An arginine juts from a strand of the target, a bacterial YdhG-like domain-containing protein, at a site that also offers tyrosines and lysine-bearing loops. A 74-residue minibinder meets this surface mainly through its second helix. Every structure and binding outcome here is a prediction, with no affinity experiment behind it.

Target sequence: MAKANNKTVPTQLKVQDYLNAIEDPQRKEDCIRIHDMMKEITGREPKMWGTSIVGFGTYHYKYESGREGNMLMTGFSNRKQSITLYILGGLNKREELLSKLGPYKTGKSCLYIKRLEDINTDILKKMIEIDFKHVTEKYEIVD

Starting binder, the first lead: ERFPGPVEFEAPFAGGITVRLRADGMTLEEVEAELLREIERQAASFEELHVLKVQLEDFMAQLEAEMEERRRRQ

The predicted pose of the binder on its target:
């Protein structure tokens, strides 16, 4: 068993190489479309974070616990079973949009989908836009 | 697919949060659910939870890669 290094920071890995390496043609197309969608909404060039996260924008956090650092504002990752979408704003406050989105699984700040063709992409765009705007209004942006 | 034999790991997260988990016989989905429960217990705020969840996803990607490598070594 390997001991994991869980320090998720920007790397010099190229986003295009990550996308090109996706073998399944449908998954590759979906990730490219999500990449383009997030790039257009955020107006930012993506960076690779850790080994497998495509991130758009950077914010600084500092909590009363003393924890601080930088984190991606929004992004996605390609997983074997699904695509993870990182949506910072509370998904529980987006229940109406989620009810119109299509098949998904969720944590409180992440959305998991299998295929874009099963998803209402207008709803997805709206969710990303709302979340990104919230992040820009609430946190110190450090791009 | 499931972790074979005795498997234990220590998942470090931002701010010195560390979660220790015995993964023997668990699927990746089960491991992720358990780590998520622990992170939710330890996070002081929703915003802190978001950071921890991003790190969890990175950690899970590393575990998935390790399980695939172990399969190829057979």
């Amino acid at each position: 068993m390997a001991k994991a290094n869980n320090k998720t920071v920007p790397t010099q890995l190229k986003v295009q190489d990550y996308l090109n390496a996706i073998e399944d043609p449908q998954r590759k197309e979906d990730c490219i479309r999500i990449h383009d969608m997030m790039k257009e909404i955020t107006g930012r060039e993506p960076k690779m974070w850790g080994t497998s996260i495509v991130g758009f924008g950077t914010y600084h956090y500092k909590y009363e616990s003393g924890r601080e650092g930088n984190m991606l504002m929004t992004g996605f990752s390609n997983r074997k079973q699904s695509i993870t979408l990182y949506i910072l704003g509370g998904l529980n406050k987006r229940e109406e949009l989620l009810s119109k989105l299509g098949p998904y699984k969720t944590g409180k700040s992440c959305l998991y989908i299998k295929r874009l063709e099963d998803i209402n992409t207008d709803i997805l765009k709206k969710m990303i836009e709302i979340d990104f705007k919230h992040v820009t209004e609430k946190y110190e942006i450090v791009d | 697919e499931r972790f074979p034999g005795p498997v234990e790991f220590e998942a470090p997260f931002a701010g010195g949060i560390t979660v220790r988990l015995r993964a023997d016989g668990m699927t990746l989905e089960e491991v992720e659910a358990e780590l998520l429960r622990e992170i939710e217990r330890q996070a002081a705020s929703f915003e802190e939870l978001h950071v921890l969840k991003v790190q969890l996803e990175d950690f899970m990607a590393q575990l998935e890669a390790e399980m695939e490598e172990r399969r190829r070594r057979q």

Do H50N and E64M improve the fit, given that H50 rests on target L88 and S109 and E64 forms a salt bridge with target R79? No, predicted binding worsens, and no reliable pose emerges. Losing either the ring or the charge could be responsible.

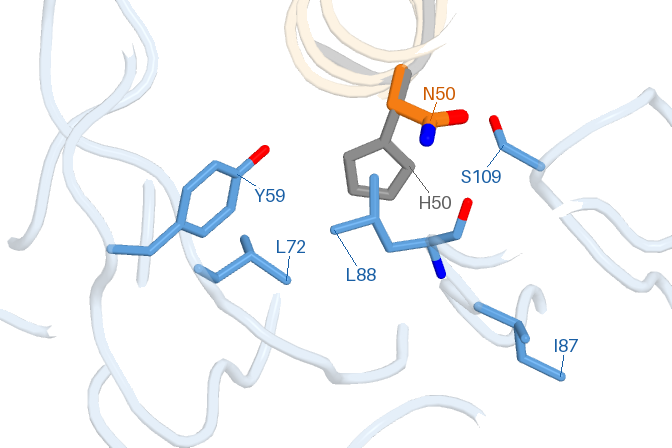
H50N is overlaid on the earlier pose near target L88 and S109, with the old side chain gray, the new orange and target residues blue. In every panel, a dashed line is a polar contact in that particular model; only those that persist from model to model count as bonds in the text.

What verdict do Q55E and D58G earn, when Q55 lies against target N6 and D58 hydrogen-bonds to target T8 and T51? Unfavourable; predicted binding goes down. The placement becomes uncertain. Glycine cannot make aspartate's side-chain bonds and tends to loosen helices, though Q55E may contribute.

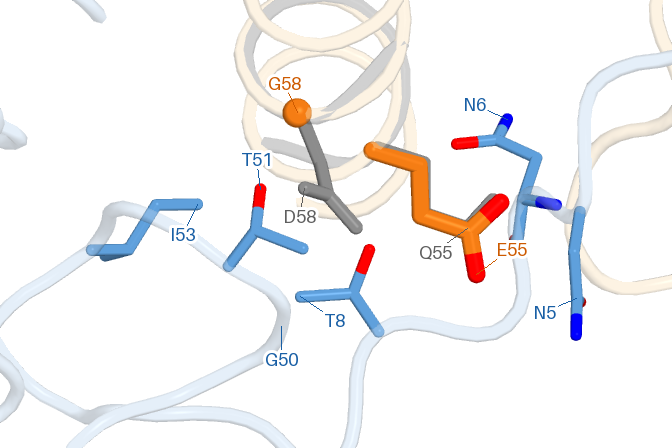
Q55E and D58G are overlaid on the earlier pose near target N6, T8 and T51.

Should L56Y with D58S bind worse than the current lead, where L56 has no lasting contact and D58 holds the target's two threonines? Yes, it is expected to, and the pose is unresolved. Serine may be too short to replace aspartate, but the added tyrosine clouds that reading.

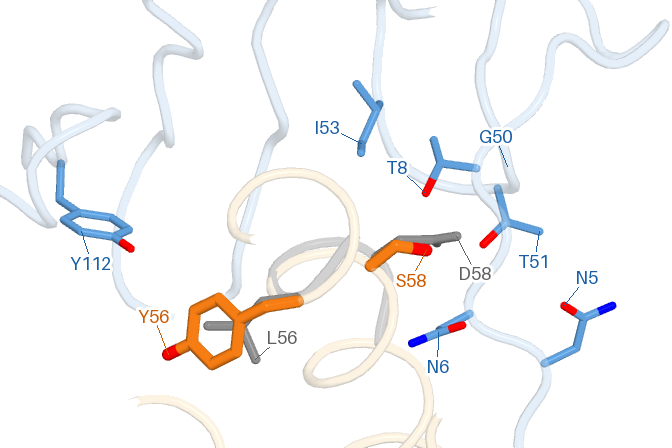
L56Y and D58S appear with target T8, T51 and Y112.

Do L49P and E57Y strengthen, weaken or preserve binding, with L49 touching target K108 and E57 engaging target R79, Y86 and Y112? They weaken it, by this estimate, leaving no dependable pose. Proline could disturb the helix here, or tyrosine could crowd the target's rings.

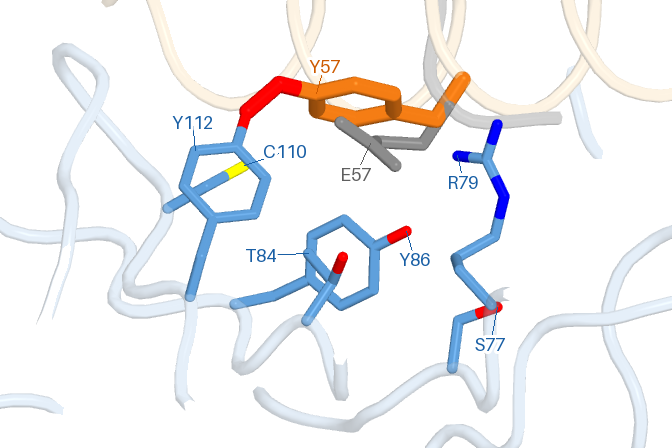
E57Y appears with target R79, Y86 and Y112.

Would D58E alone be a step backward, altering the partner of target T8 and T51? Yes, modelled binding worsens, and the binder finds no settled position. The charge is retained, so this spot probably requires aspartate's exact reach.

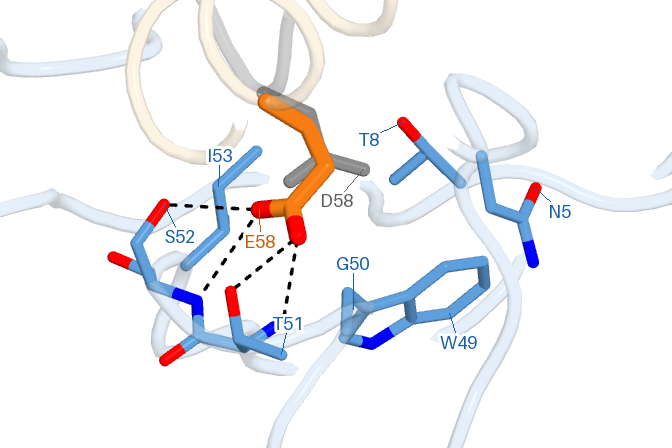
D58E appears with target T8, G50 and T51.

Do D24E and H50A improve complementarity, where D24 makes no steady contact and H50 touches target L88 and S109? No, predicted binding worsens, without a trustworthy pose. Together with H50N, this suggests that position 50 needs bulk, although neither substitution is tested alone.

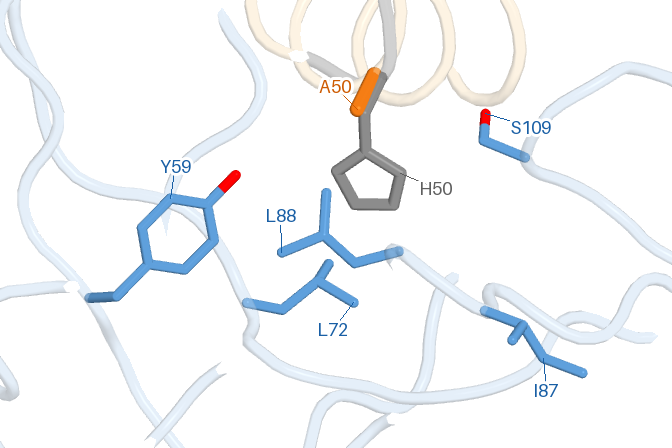
H50A is overlaid on the earlier pose near target Y59, L88 and S109.

How should we judge K53T, which replaces a lysine lying against target S109? Favourable; predicted binding goes up, and this becomes the current lead. Threonine only grazes target K108 and S109, while binder E40 gains a salt bridge to K108 and binder E48 a hydrogen bond to target S65. Removing a long, positive side chain beside K108 plausibly eases crowding or repulsion.

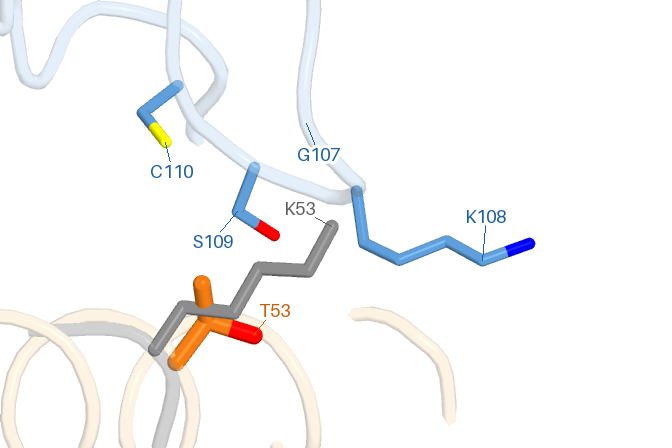
K53T appears with target K108, S109 and C110.

Should F46M with D58N bind worse, given that F46 sits on target G89 and K108, and D58 on target T8, G50 and T51? Yes, far worse in the prediction, with no credible pose. Asparagine keeps aspartate's size but loses its charge and replaces an acceptor with a donor. That may spoil the hydrogen bonds, though this round cannot exclude F46M.

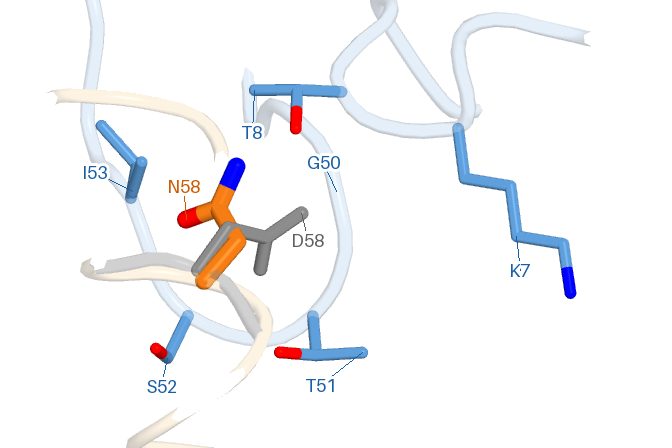
D58N is overlaid on the earlier pose near target T8, G50 and T51.

What is the best estimate for F13E and V51P, when F13 lacks a steady partner and V51 contacts target Y61 and Y63? They strengthen computed binding, and both are carried forward. E13 hydrogen-bonds to Y61, and P51 nestles against target Y61 and M71. Binder E32 gains a salt bridge to target R79 and binder E47 a hydrogen bond to target H134, while E40's bridge disappears. Proline often stacks well on tyrosine, but either substitution could explain the gain.

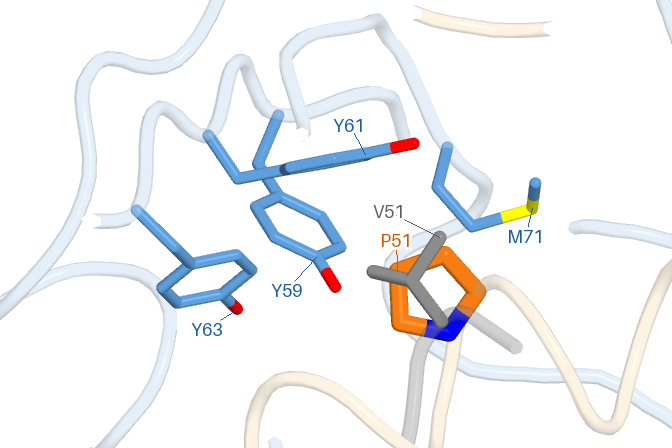
V51P appears with target Y61, Y63 and M71.

Would A14G and E57D be a step backward, with A14 skimming the loop around target R67 and E57 touching target R79 and Y86? No, the prediction is more like standing still, so the current lead stays. G14 makes backbone hydrogen bonds with target R67 and E68. D57 keeps the R79 bridge and hydrogen-bonds to Y86, but binder E32 loses its own bridge, so gains and losses may cancel.

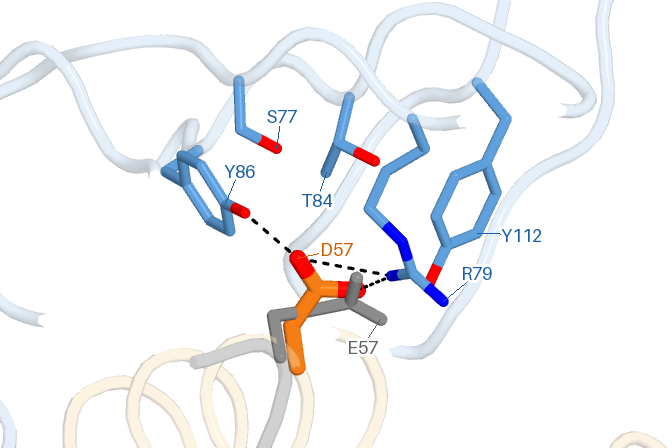
E57D appears with target R79, Y86 and Y112.

Do L49N and D58W make a better match, where L49 leans on target K108 and S109 and D58 bonds to target T8 and T51? No, predicted binding worsens sharply. N49 still touches K108 and hydrogen-bonds to S109. W58 lies against target K7 and T8 without aspartate's bonds, and the binder shifts, losing the E13 and E32 contacts. Tryptophan is probably too large for this polar niche, though L49N may share the blame.

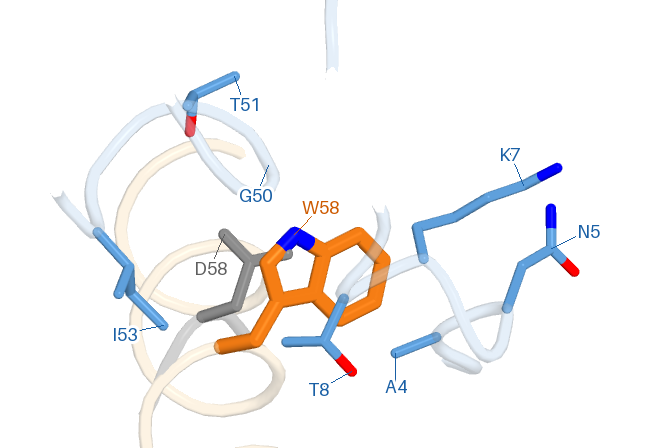
D58W appears with target K7, T8 and T51.

What is the verdict on E32Q and T53I, given that E32 pairs with target R79 and T53 now hydrogen-bonds to target S109 and touches C110? Strongly unfavourable; predicted binding drops and the pose becomes unreliable. The pair removes both a charge and a hydroxyl, and either loss could matter.

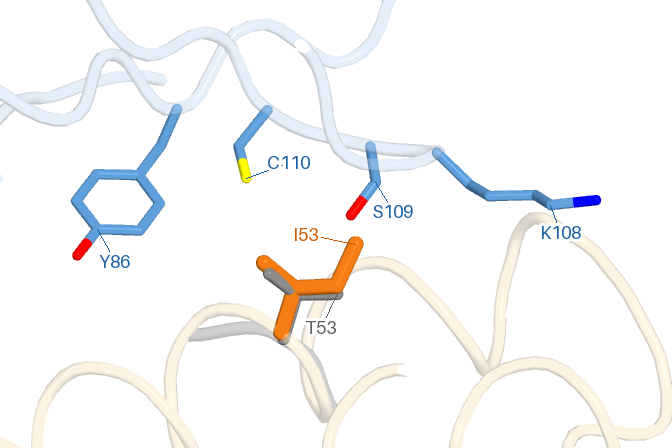
T53I is overlaid on the earlier pose near target S109 and C110.

Should P12A with E57M bind worse, when P12 touches target K7 and E57 contacts target R79 and Y86? No, it should bind better by prediction, and it becomes the current lead. A12 makes little contact, but binder A11 gains a backbone hydrogen bond to K7. M57 gives up the salt bridge and settles against target Y86 and Y112. Binder V54 reaches target I53 and binder Q55 bonds to the target's T8 backbone, while E13 releases Y61. A flexible, nonpolar side chain may suit the tyrosines, or the freer loop may be what helps.

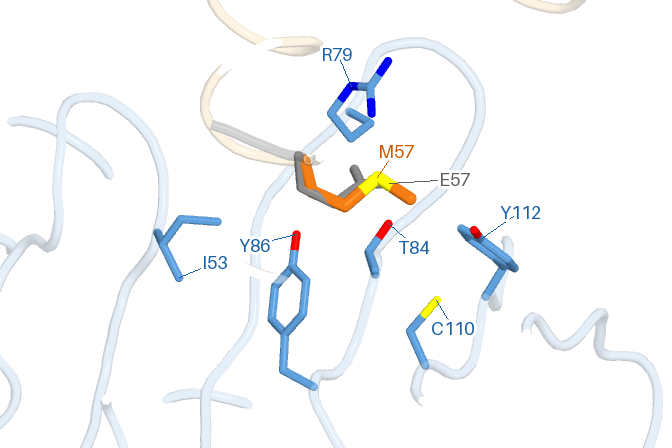
E57M appears with target R79, Y86 and Y112.

Do A12M and E29R strengthen, weaken or preserve binding, with A12 brushing target residues A4 to K7 and E29 brushing target Q81? They preserve it, by this estimate, and are not kept. M12 contacts target N6 and R67, while R29 approaches the like-charged target K105. Repulsion may offset the added packing.

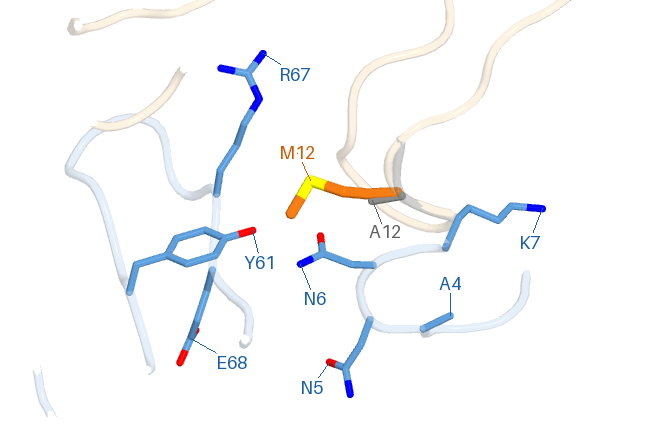
A12M appears with target N6, K7 and R67.

Would E10F and F46M set the binder back, given E10's salt bridge to target K7 and F46's contacts with target G89 and K108? No, predicted binding holds level, and the current lead remains. F10 hardly reaches K7, while M46 retains K108. Both positions seem tolerant, which points toward D58N as the trouble in the earlier F46M pair.

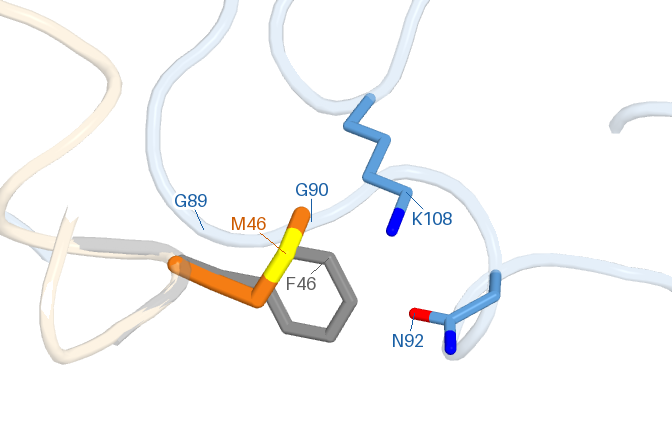
F46M appears with target G89 and K108.

Do H50F and E64Y improve the interface, when H50 touches target Y59, Y86 and L88 and bonds to the L72 backbone, and E64 engages target R79 and K80? No, predicted binding is essentially unchanged, and neither is retained. F50 spreads further, onto target M71, I87 and S109, while Y64 only grazes R79. Broader packing may compensate for lost polar bonds, consistent with position 50 favouring a ring.

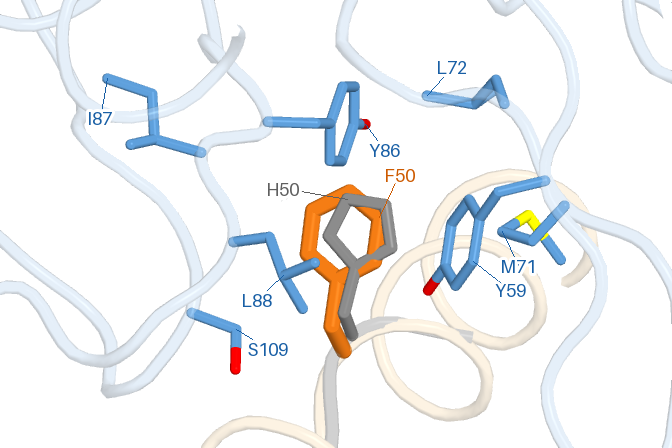
H50F appears with target Y59, M71, Y86 and L88.

How do V54S and Q62K rate, with V54 tucked against target I53, M71, L72 and Y86, and Q62 scarcely meeting target T51? Very unfavourably; predicted binding falls steeply, with no convincing pose. A small, polar serine probably leaves this oily patch underfilled, though the new lysine could also hurt.

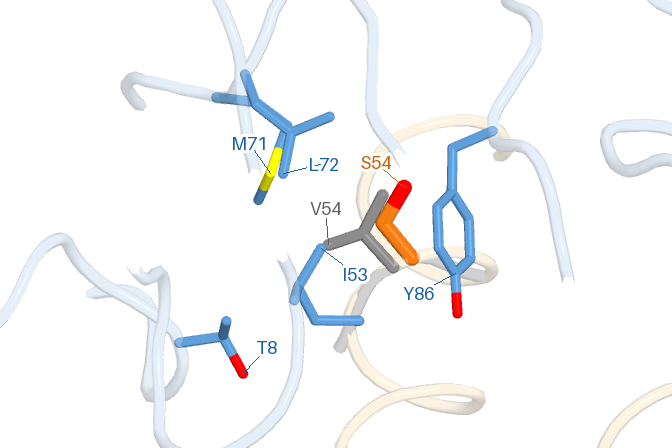
V54S is overlaid on the earlier pose near target I53, M71, L72 and Y86.

The best design overall carries P12A, F13E, V51P, K53T and E57M. Its modelled interface is confident, and it is predicted to bind far better than the start.

Final binder: ERFPGPVEFEAAEAGGITVRLRADGMTLEEVEAELLREIERQAASFEELHPLTVQLMDFMAQLEAEMEERRRRQ

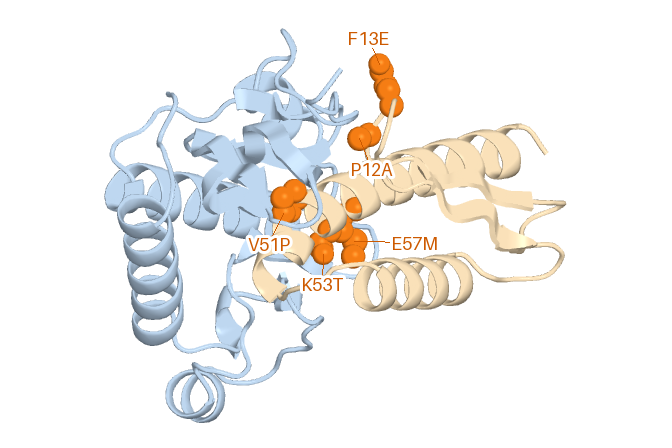
The final complex shows the target in pale blue and the binder in pale orange, with changed side chains as orange spheres.

What, then, does this target want? The predictions most clearly favor aspartate at binder position 58, hydrogen-bonded among target T8, T51 and S52. Every design replacing it fares worse, even with glutamate alone. At binder position 53 they favor small, polar threonine over lysine beside target K108 and S109.

The middle of the interface appears to prefer a ring at binder position 50 and nonpolar side chains at 51, 54 and 57. Proline, valine and methionine there cover target Y61, M71, Y86 and Y112, although the evidence comes from paired substitutions. Around them, binder acids E32, E47, E48 and E64 meet target R79, K138 and R67, but not every salt bridge seems necessary. Binder positions 10, 12 and 46 look more forgiving.

The predictions argue against changing D58, shrinking position 50, making position 54 polar, or removing E32's charge together with T53's hydroxyl.